The target is a MADF domain-containing protein from Endopterygota.

Target sequence: MEDDTAWSEEKAFCLIDAYRVREILWNPQNENYFKKNLKQDAWSEIAKLMSMTVEKCNSKIVSLLSSYRREKLKEKKSKGTGKGASETYISRWFAYDALKFLDDRNTPRKRKNTVWIIL

Starting minibinder sequence: MNAAELEAEIERLKSRLEGLLDRIMYYEALEDANAGSASSAAEASVRSGILERLFRRYHKLERRLNRLEREKAEAEKKNQ

Computed backbone of the complex, before any changes:
Amino acid sequence: MEDDTAWSEEKAFCLIDAYRVREILWNPQNENYFKKNLKQDAWSEIAKLMSMTVEKCNSKIVSLLSSYRREKLKEKKSKGTGKGASETYISRWFAYDALKFLDDRNTPRKRKNTVWIIL
Amino acid sequence: MNAAELEAEIERLKSRLEGLLDRIMYYEALEDANAGSASSAAEASVRSGILERLFRRYHKLERRLNRLEREKAEAEKKNQ
């Protein structure tokens, strides 16, 4: 029984890219995000691309998201000191920039209300 | 509440929604990993119940977030 496969950075980038293009897996604004069968189909596609099990792909993404959130928090705290860019924490984690697409996943779209102003 | 107070609460809600999404992903991954096992059938039923509760909680907080976003927009108009 294969216990773990070491994840190279190259493999991790492939996984992240496959995940990113499948919006249904990470964006609750996608109309199908809560439709389990469609998400399972998307994970099966990723597993096929990676020649890995769905479980290993899911598990790695969960781990990457956890690390991303930790690095994002460090960055946010460094900006809260009110100092310039030279004092801002810059993540050296290899996947940080690749996962920035997640920053918008819970931001509601701003609706331009065409509201008549009646006096 | 003024627009600044609403914005702070909105950010707190967004953080909670992110946590729910992570939990949803975790339990979905467990469900996929255990599909088809006889001992996992009972566990799959429990996990499906957990996922259903997580979906309901997410939608509840999402509705609250949408409401606060509308209130913030109204508060900003009143400051015009």

All structures and binding effects here are computed predictions that experiments would have to confirm.

Candidate 1 makes the mutations L21I, F55N, Y58N and E69K in the starting design and is a poorer predicted binder. Position 21 lies in the binder's first helix and the others in its second. Neither design can be placed reliably on the target, so contacts cannot explain the difference. The starting design remains the template, the best design so far, on which each candidate is built and against which it is judged.

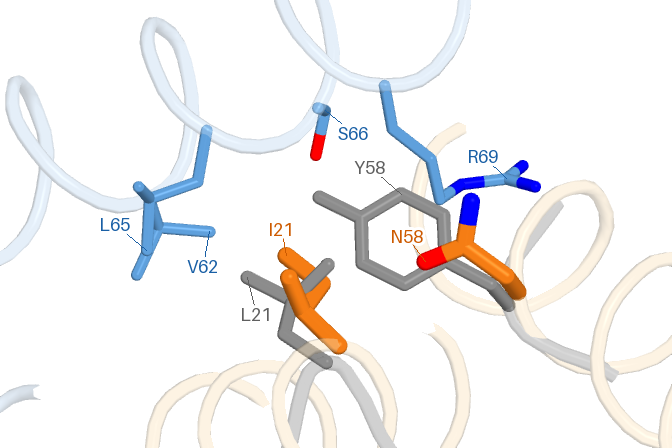
L21I and Y58N near target Val62, Leu65, Ser66 and Arg69, with the template laid onto the candidate's pose (old side chains gray, new ones orange, target residues blue). Only one of the repeated predictions is pictured each time, with dashes for its possible hydrogen bonds; the description keeps to bonds found in a majority of the models.

Candidate 2, with L17E, A29P, Y58K and L65I, underperforms in silico. Its position on the target is also uncertain. Proline may disturb the first helix, since it cannot donate a backbone hydrogen bond, but its effect is not separated from the rest.

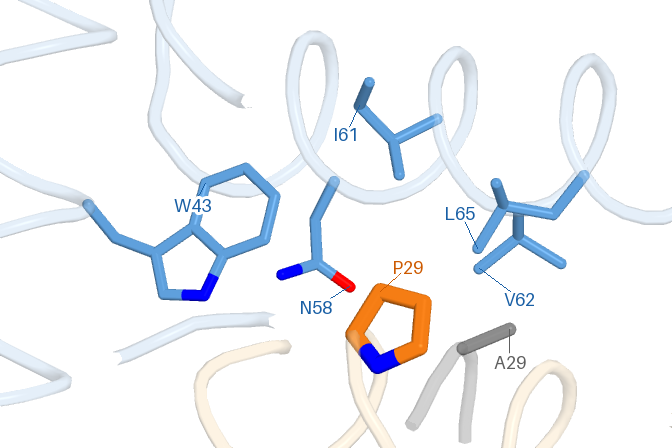
A29P near target Trp43, Asn58 and Val62, with the template laid onto the candidate's pose.

Candidate 3 carries Y58D alone and is predicted to bind more weakly. There are still no dependable contacts to compare, though the result suggests that binder position 58 suits an aromatic ring better than a short acid.

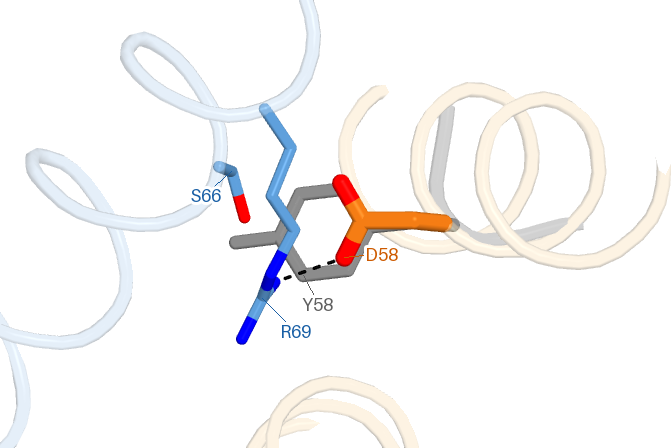
Y58D near target Ser66 and Arg69, with the template laid onto the candidate's pose.

Candidate 4 introduces D32I in the first helix and is a far better predicted binder. The model now settles on a defined complex, with binder Ile32 lying against target Trp43, Val54, Glu55 and Asn58. Isoleucine can cover the nonpolar tryptophan and valine, whereas aspartate would probably be costly to bury there and might be repelled by the glutamate. This candidate becomes the template.

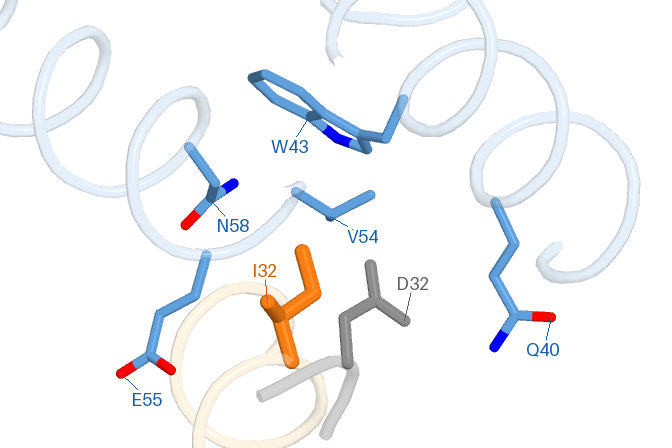
D32I among target Gln40, Trp43, Val54, Glu55 and Asn58.

In candidate 5, F55R is predicted to destabilize the complex greatly. The template's Phe55 rests against target Phe34, and with arginine in its place the binder has no clear docking position. A flexible, charged side chain is probably a poor substitute in this pairing of aromatic rings.

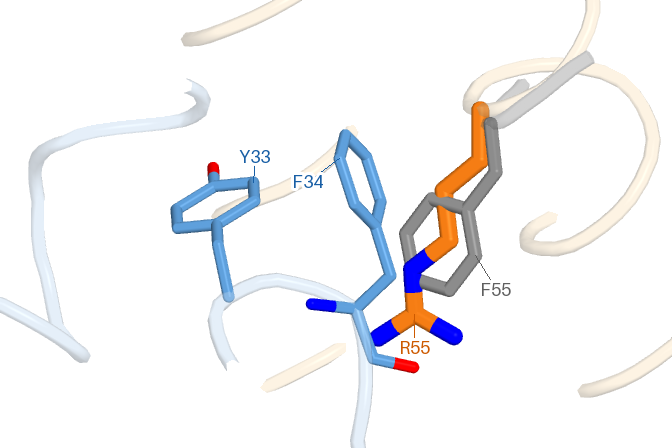
F55R near target Tyr33 and Phe34, with the candidate laid onto the template's pose.

Candidate 6, A33L, is a much poorer predicted binder. Binder Ala33, next to Ile32, only grazes target Glu55, and the leucine version cannot be placed with confidence. One reading is that there is too little room here for a larger side chain.

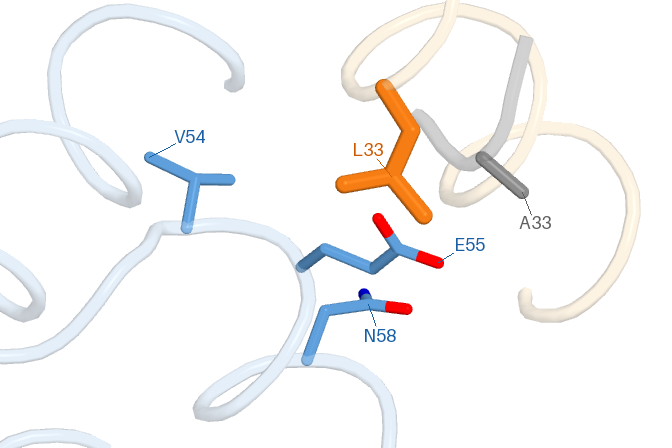
A33L near target Val54, Glu55 and Asn58, with the candidate laid onto the template's pose.

Candidate 7 combines F55Y and E62F in the second helix and outperforms the template in silico. Binder Tyr55 keeps the ring contact with target Phe34. Where binder Glu62 only brushed target Gln29, Phe62 lies against both Gln29 and Pro108. Elsewhere, binder Lys14 gains a hydrogen bond to target Thr107, and binder Leu17 and Tyr58 settle against target Asn106, while binder Ile32 loses target Trp43.

Aromatic rings stack well on proline, so Phe62 plausibly helps seat the binder along this target loop, although neither mutation is tested alone. Both are carried forward.

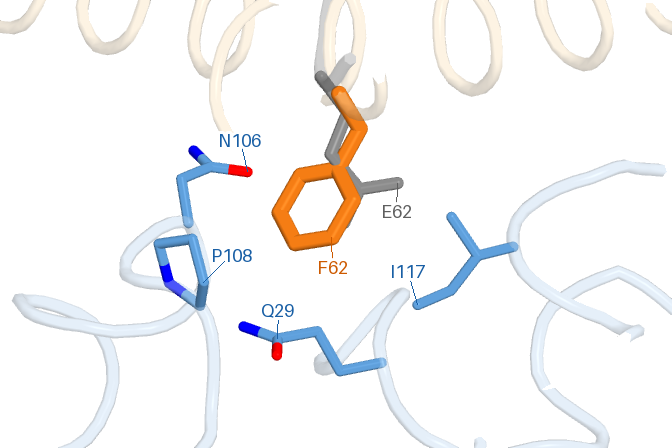
E62F with target Gln29, Asn106, Pro108 and Ile117.

Candidate 8 brings together E31P, Y55F, F62L and E69Q, and is predicted to bind far more weakly. In the template, binder Glu31 forms a salt bridge with target Lys36, Tyr55 meets target Phe34, and Phe62 and Glu69 both touch target Pro108. The candidate has no well-defined binding mode. A proline in the first helix and the loss of the ring at 62 are plausible causes, while Phe55 is less suspect because candidate 4 docks with it.

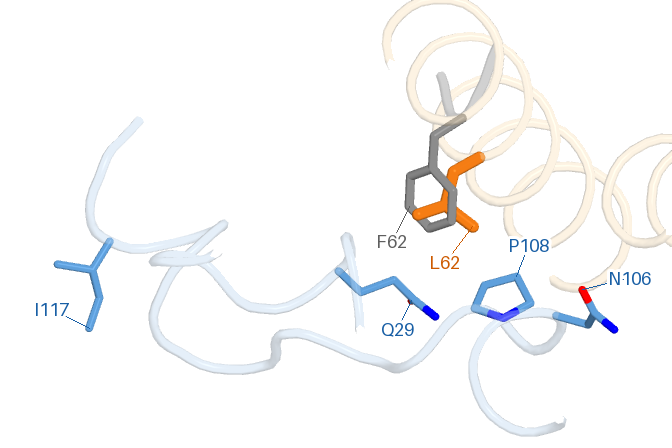
F62L with target Gln29, Asn106, Pro108 and Ile117.

With L17I and R63A, candidate 9 underperforms in silico. Binder Leu17 sits against target Asn106, which isoleucine hardly reaches, and position 63 has no consistent partner in either form. The hydrogen bond from binder Lys14 to target Thr107 also disappears, as do the contacts of binder Leu21 with target Tyr33 and binder Ile32 with target Val54. Isoleucine branches closer to the backbone and may shift how the first helix sits, though an indirect effect of R63A is possible.

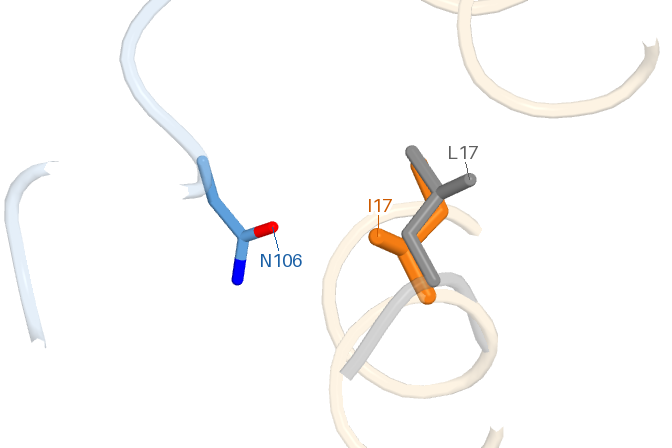
L17I beside target Asn106.

Candidate 10 pairs R56K with Y58H and is a poorer predicted binder. Binder Tyr58 nestles among target Pro28, Phe34 and Asn106 and hydrogen bonds to the asparagine. Histidine keeps a hydrogen bond to that residue but loses the packing, and the binder docks differently. Since position 56 makes no lasting contact either way, the smaller, more polar ring is the likelier cause.

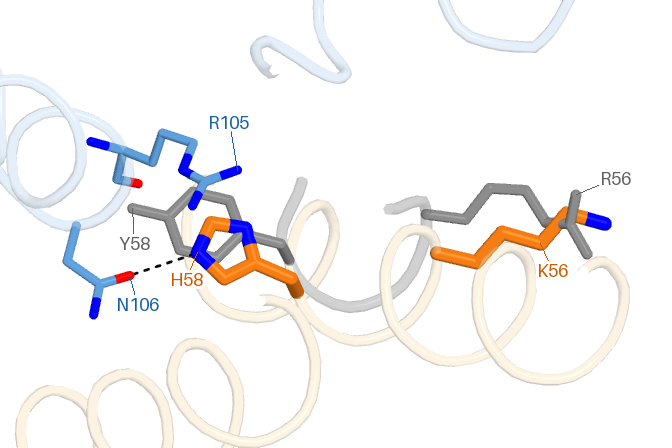
Y58H and R56K with target Arg105 and Asn106, the template laid onto the candidate's pose.

Candidate 11 carries D22A, M25E, E31D and H59K, which together are predicted to stabilize the complex. Binder Met25 lay against target Ile61, Val62 and Leu65; Glu25 keeps the leucine contact and forms salt bridges with target Arg69 and Arg105. Binder Ala22 still touches target Arg69 but gives up the aspartate's salt bridge, while binder Glu18 gains one with that arginine. The shorter Asp31 loses the bridge to target Lys36, and Lys59 leans on target Phe34 as histidine did. Binder Ile32 regains target Trp43, and binder Tyr58 stops packing against target Asn106 but keeps its hydrogen bond.

The gain may come from acids better placed around the target's arginines, though no single mutation can be credited. All four enter the template.

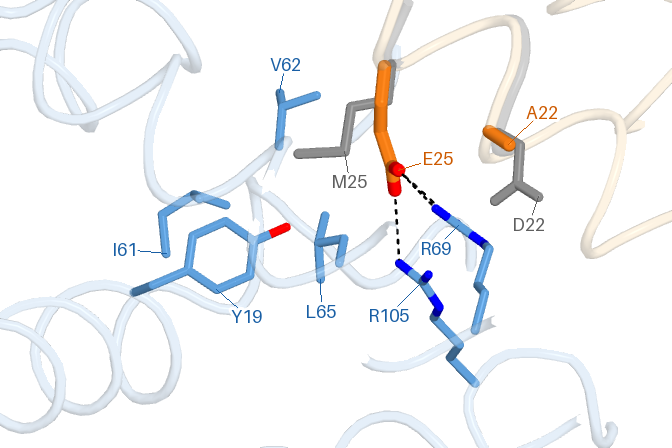
M25E and D22A with target Ile61, Val62, Leu65, Arg69 and Arg105.

In candidate 12, E18D and N66K leave predicted binding about the same. Binder Asp18 holds on to target Arg69 but lacks glutamate's salt bridge to target Arg105 and hydrogen bond to target Asn106. Binder position 66 touches target Pro108 either way. The contacts do not show why the losses cost so little, though binder Glu25 may be partner enough for Arg105. The template is unchanged.

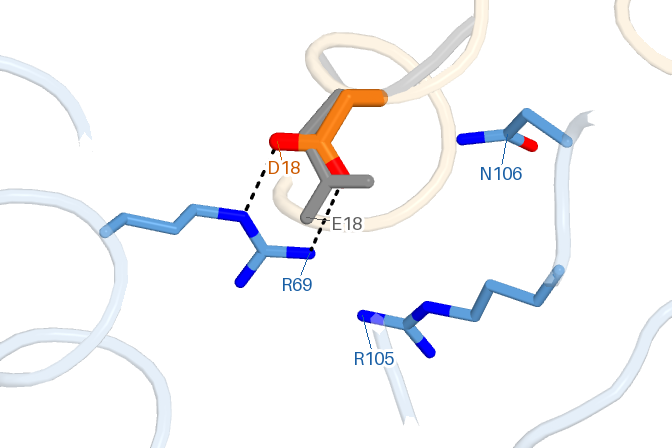
E18D with target Arg69, Arg105 and Asn106.

Candidate 13, with E25Q and Y58R, is predicted to bind much more weakly. The neutral Gln25 touches target Arg69 but cannot form glutamate's salt bridges. Binder Arg58 keeps a hydrogen bond to target Asn106, yet loses target Pro28 and brings a positive charge close to target Arg105. The binder also sits differently. Removing an acid and adding a base probably both work against this positive patch, in unknown proportions.

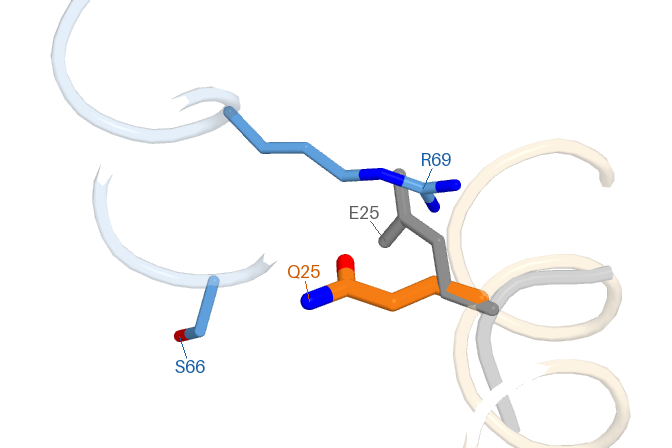
E25Q near target Ser66 and Arg69, with the template laid onto the candidate's pose.

Candidate 14 tests N66K by itself and performs on a par with the template in silico. Lysine rests on target Pro108 just as asparagine does, suggesting that this second-helix contact tolerates a change in length and charge. The mutation is not kept.

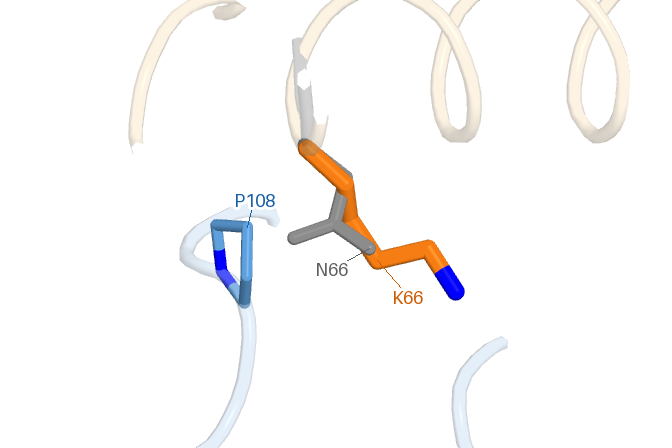
N66K beside target Pro108.

The mutations of candidate 15, I32V and K59L, are predicted to destabilize the complex severely. Binder Val32 still meets target Glu55 and Asn58 but, one carbon smaller, no longer reaches Trp43 or Val54. Binder Leu59 keeps target Phe34 and adds target Ile117. Farther away, binder Lys14 loses its hydrogen bond to target Thr107, and binder Leu17 and Glu18 lose their packing against target Asn106 and Arg69, respectively. Incomplete coverage of the nonpolar patch would agree with candidate 4, but K59L may contribute too.

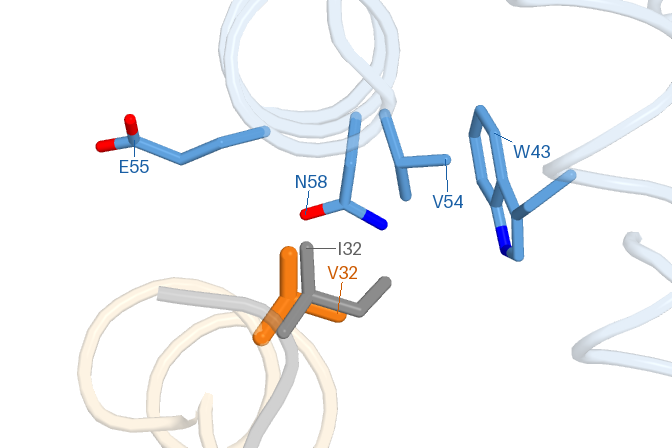
I32V among target Trp43, Val54, Glu55 and Asn58.

Candidate 16, N79L, is predicted to bind about as tightly as the template. Position 79 lies at the far end of the second helix, where neither side chain engages the target in a sustained way. The template keeps its asparagine.

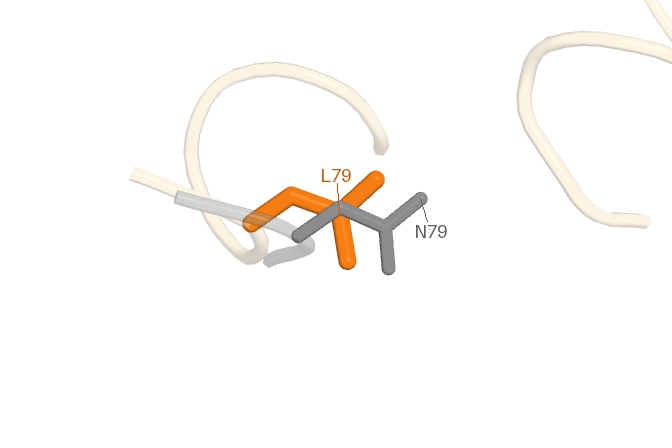
N79L, with no target residue near enough to be drawn.

Candidate 17 makes L17Y, L21Y, A22T and A29Y in the first helix and underperforms in silico by a wide margin. Binder Tyr17 only skims target Arg105 and Asn106, where leucine sat against the asparagine. Tyr21 gains a hydrogen bond to the backbone of target Arg105 but loses target Tyr33. Thr22 hydrogen bonds to target Arg69, and Tyr29 meets target Ser59 in place of alanine's faint contacts with target Asn58 and Val62.

Meanwhile, binder Lys14 loses its hydrogen bond to target Thr107, and binder Glu18 loses its packing against target Arg69 and its salt bridge to target Arg105. The bulky tyrosines may crowd a closely fitting helix face, costing more than the new hydrogen bonds return.

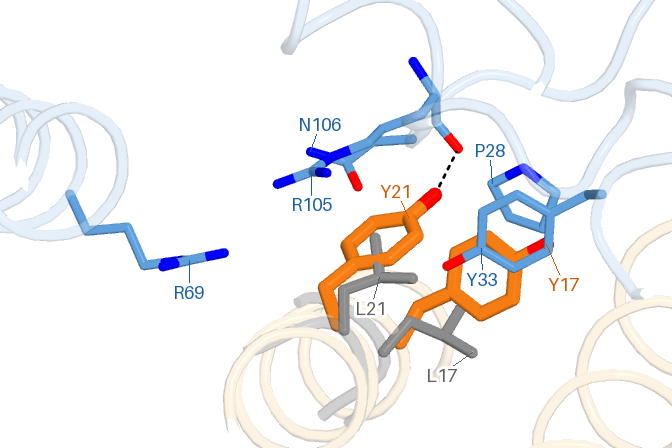
L21Y and L17Y with target Pro28, Tyr33, Arg69, Arg105 and Asn106.

The best design overall is candidate 11, which carries D22A, M25E, E31D, D32I, F55Y, H59K and E62F. It is a far better predicted binder than the starting design, and its interface is modelled with confidence.

Final sequence: MNAAELEAEIERLKSRLEGLLARIEYYEALDIANAGSASSAAEASVRSGILERLYRRYKKLFRRLNRLEREKAEAEKKNQ

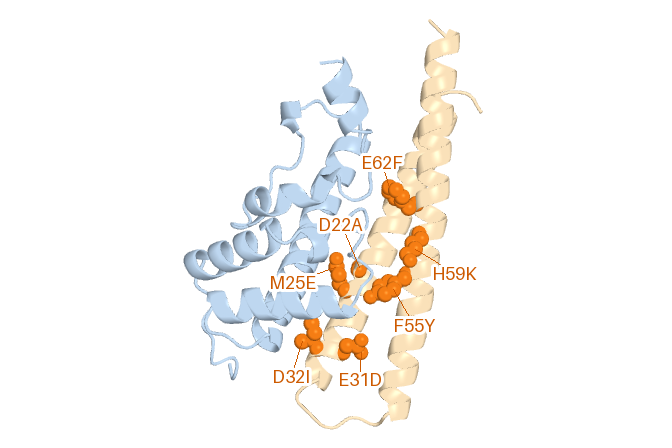
The final complex, with the target pale blue, the binder pale orange and the side chains that differ from the start as orange spheres.

On the binder's first helix, the predictions favor isoleucine at 32, a nonpolar side chain long enough to reach target Trp43 and Val54. They also favor acids facing target Arg69 and Arg105: glutamate at 25, on the evidence of combined mutations, and either glutamate or aspartate at 18. Binder Lys14, Leu17 and Leu21 fit along the target's loops, and binder Glu28 pairs with target Lys39.

On the second helix, the models prefer aromatic rings: phenylalanine or tyrosine at 55 against target Phe34, tyrosine at 58 between target Pro28 and Asn106, and probably phenylalanine at 62 against target Gln29 and Pro108. Binder positions 66 and 79 tolerate the changes tried.

The predictions argue against aspartate at 32, leucine at 33, arginine at 55 and charged residues at 58. With less certainty, because the mutations came in groups, they also disfavor shrinking Ile32, neutralizing Glu25, and putting proline or several bulky rings into the first helix.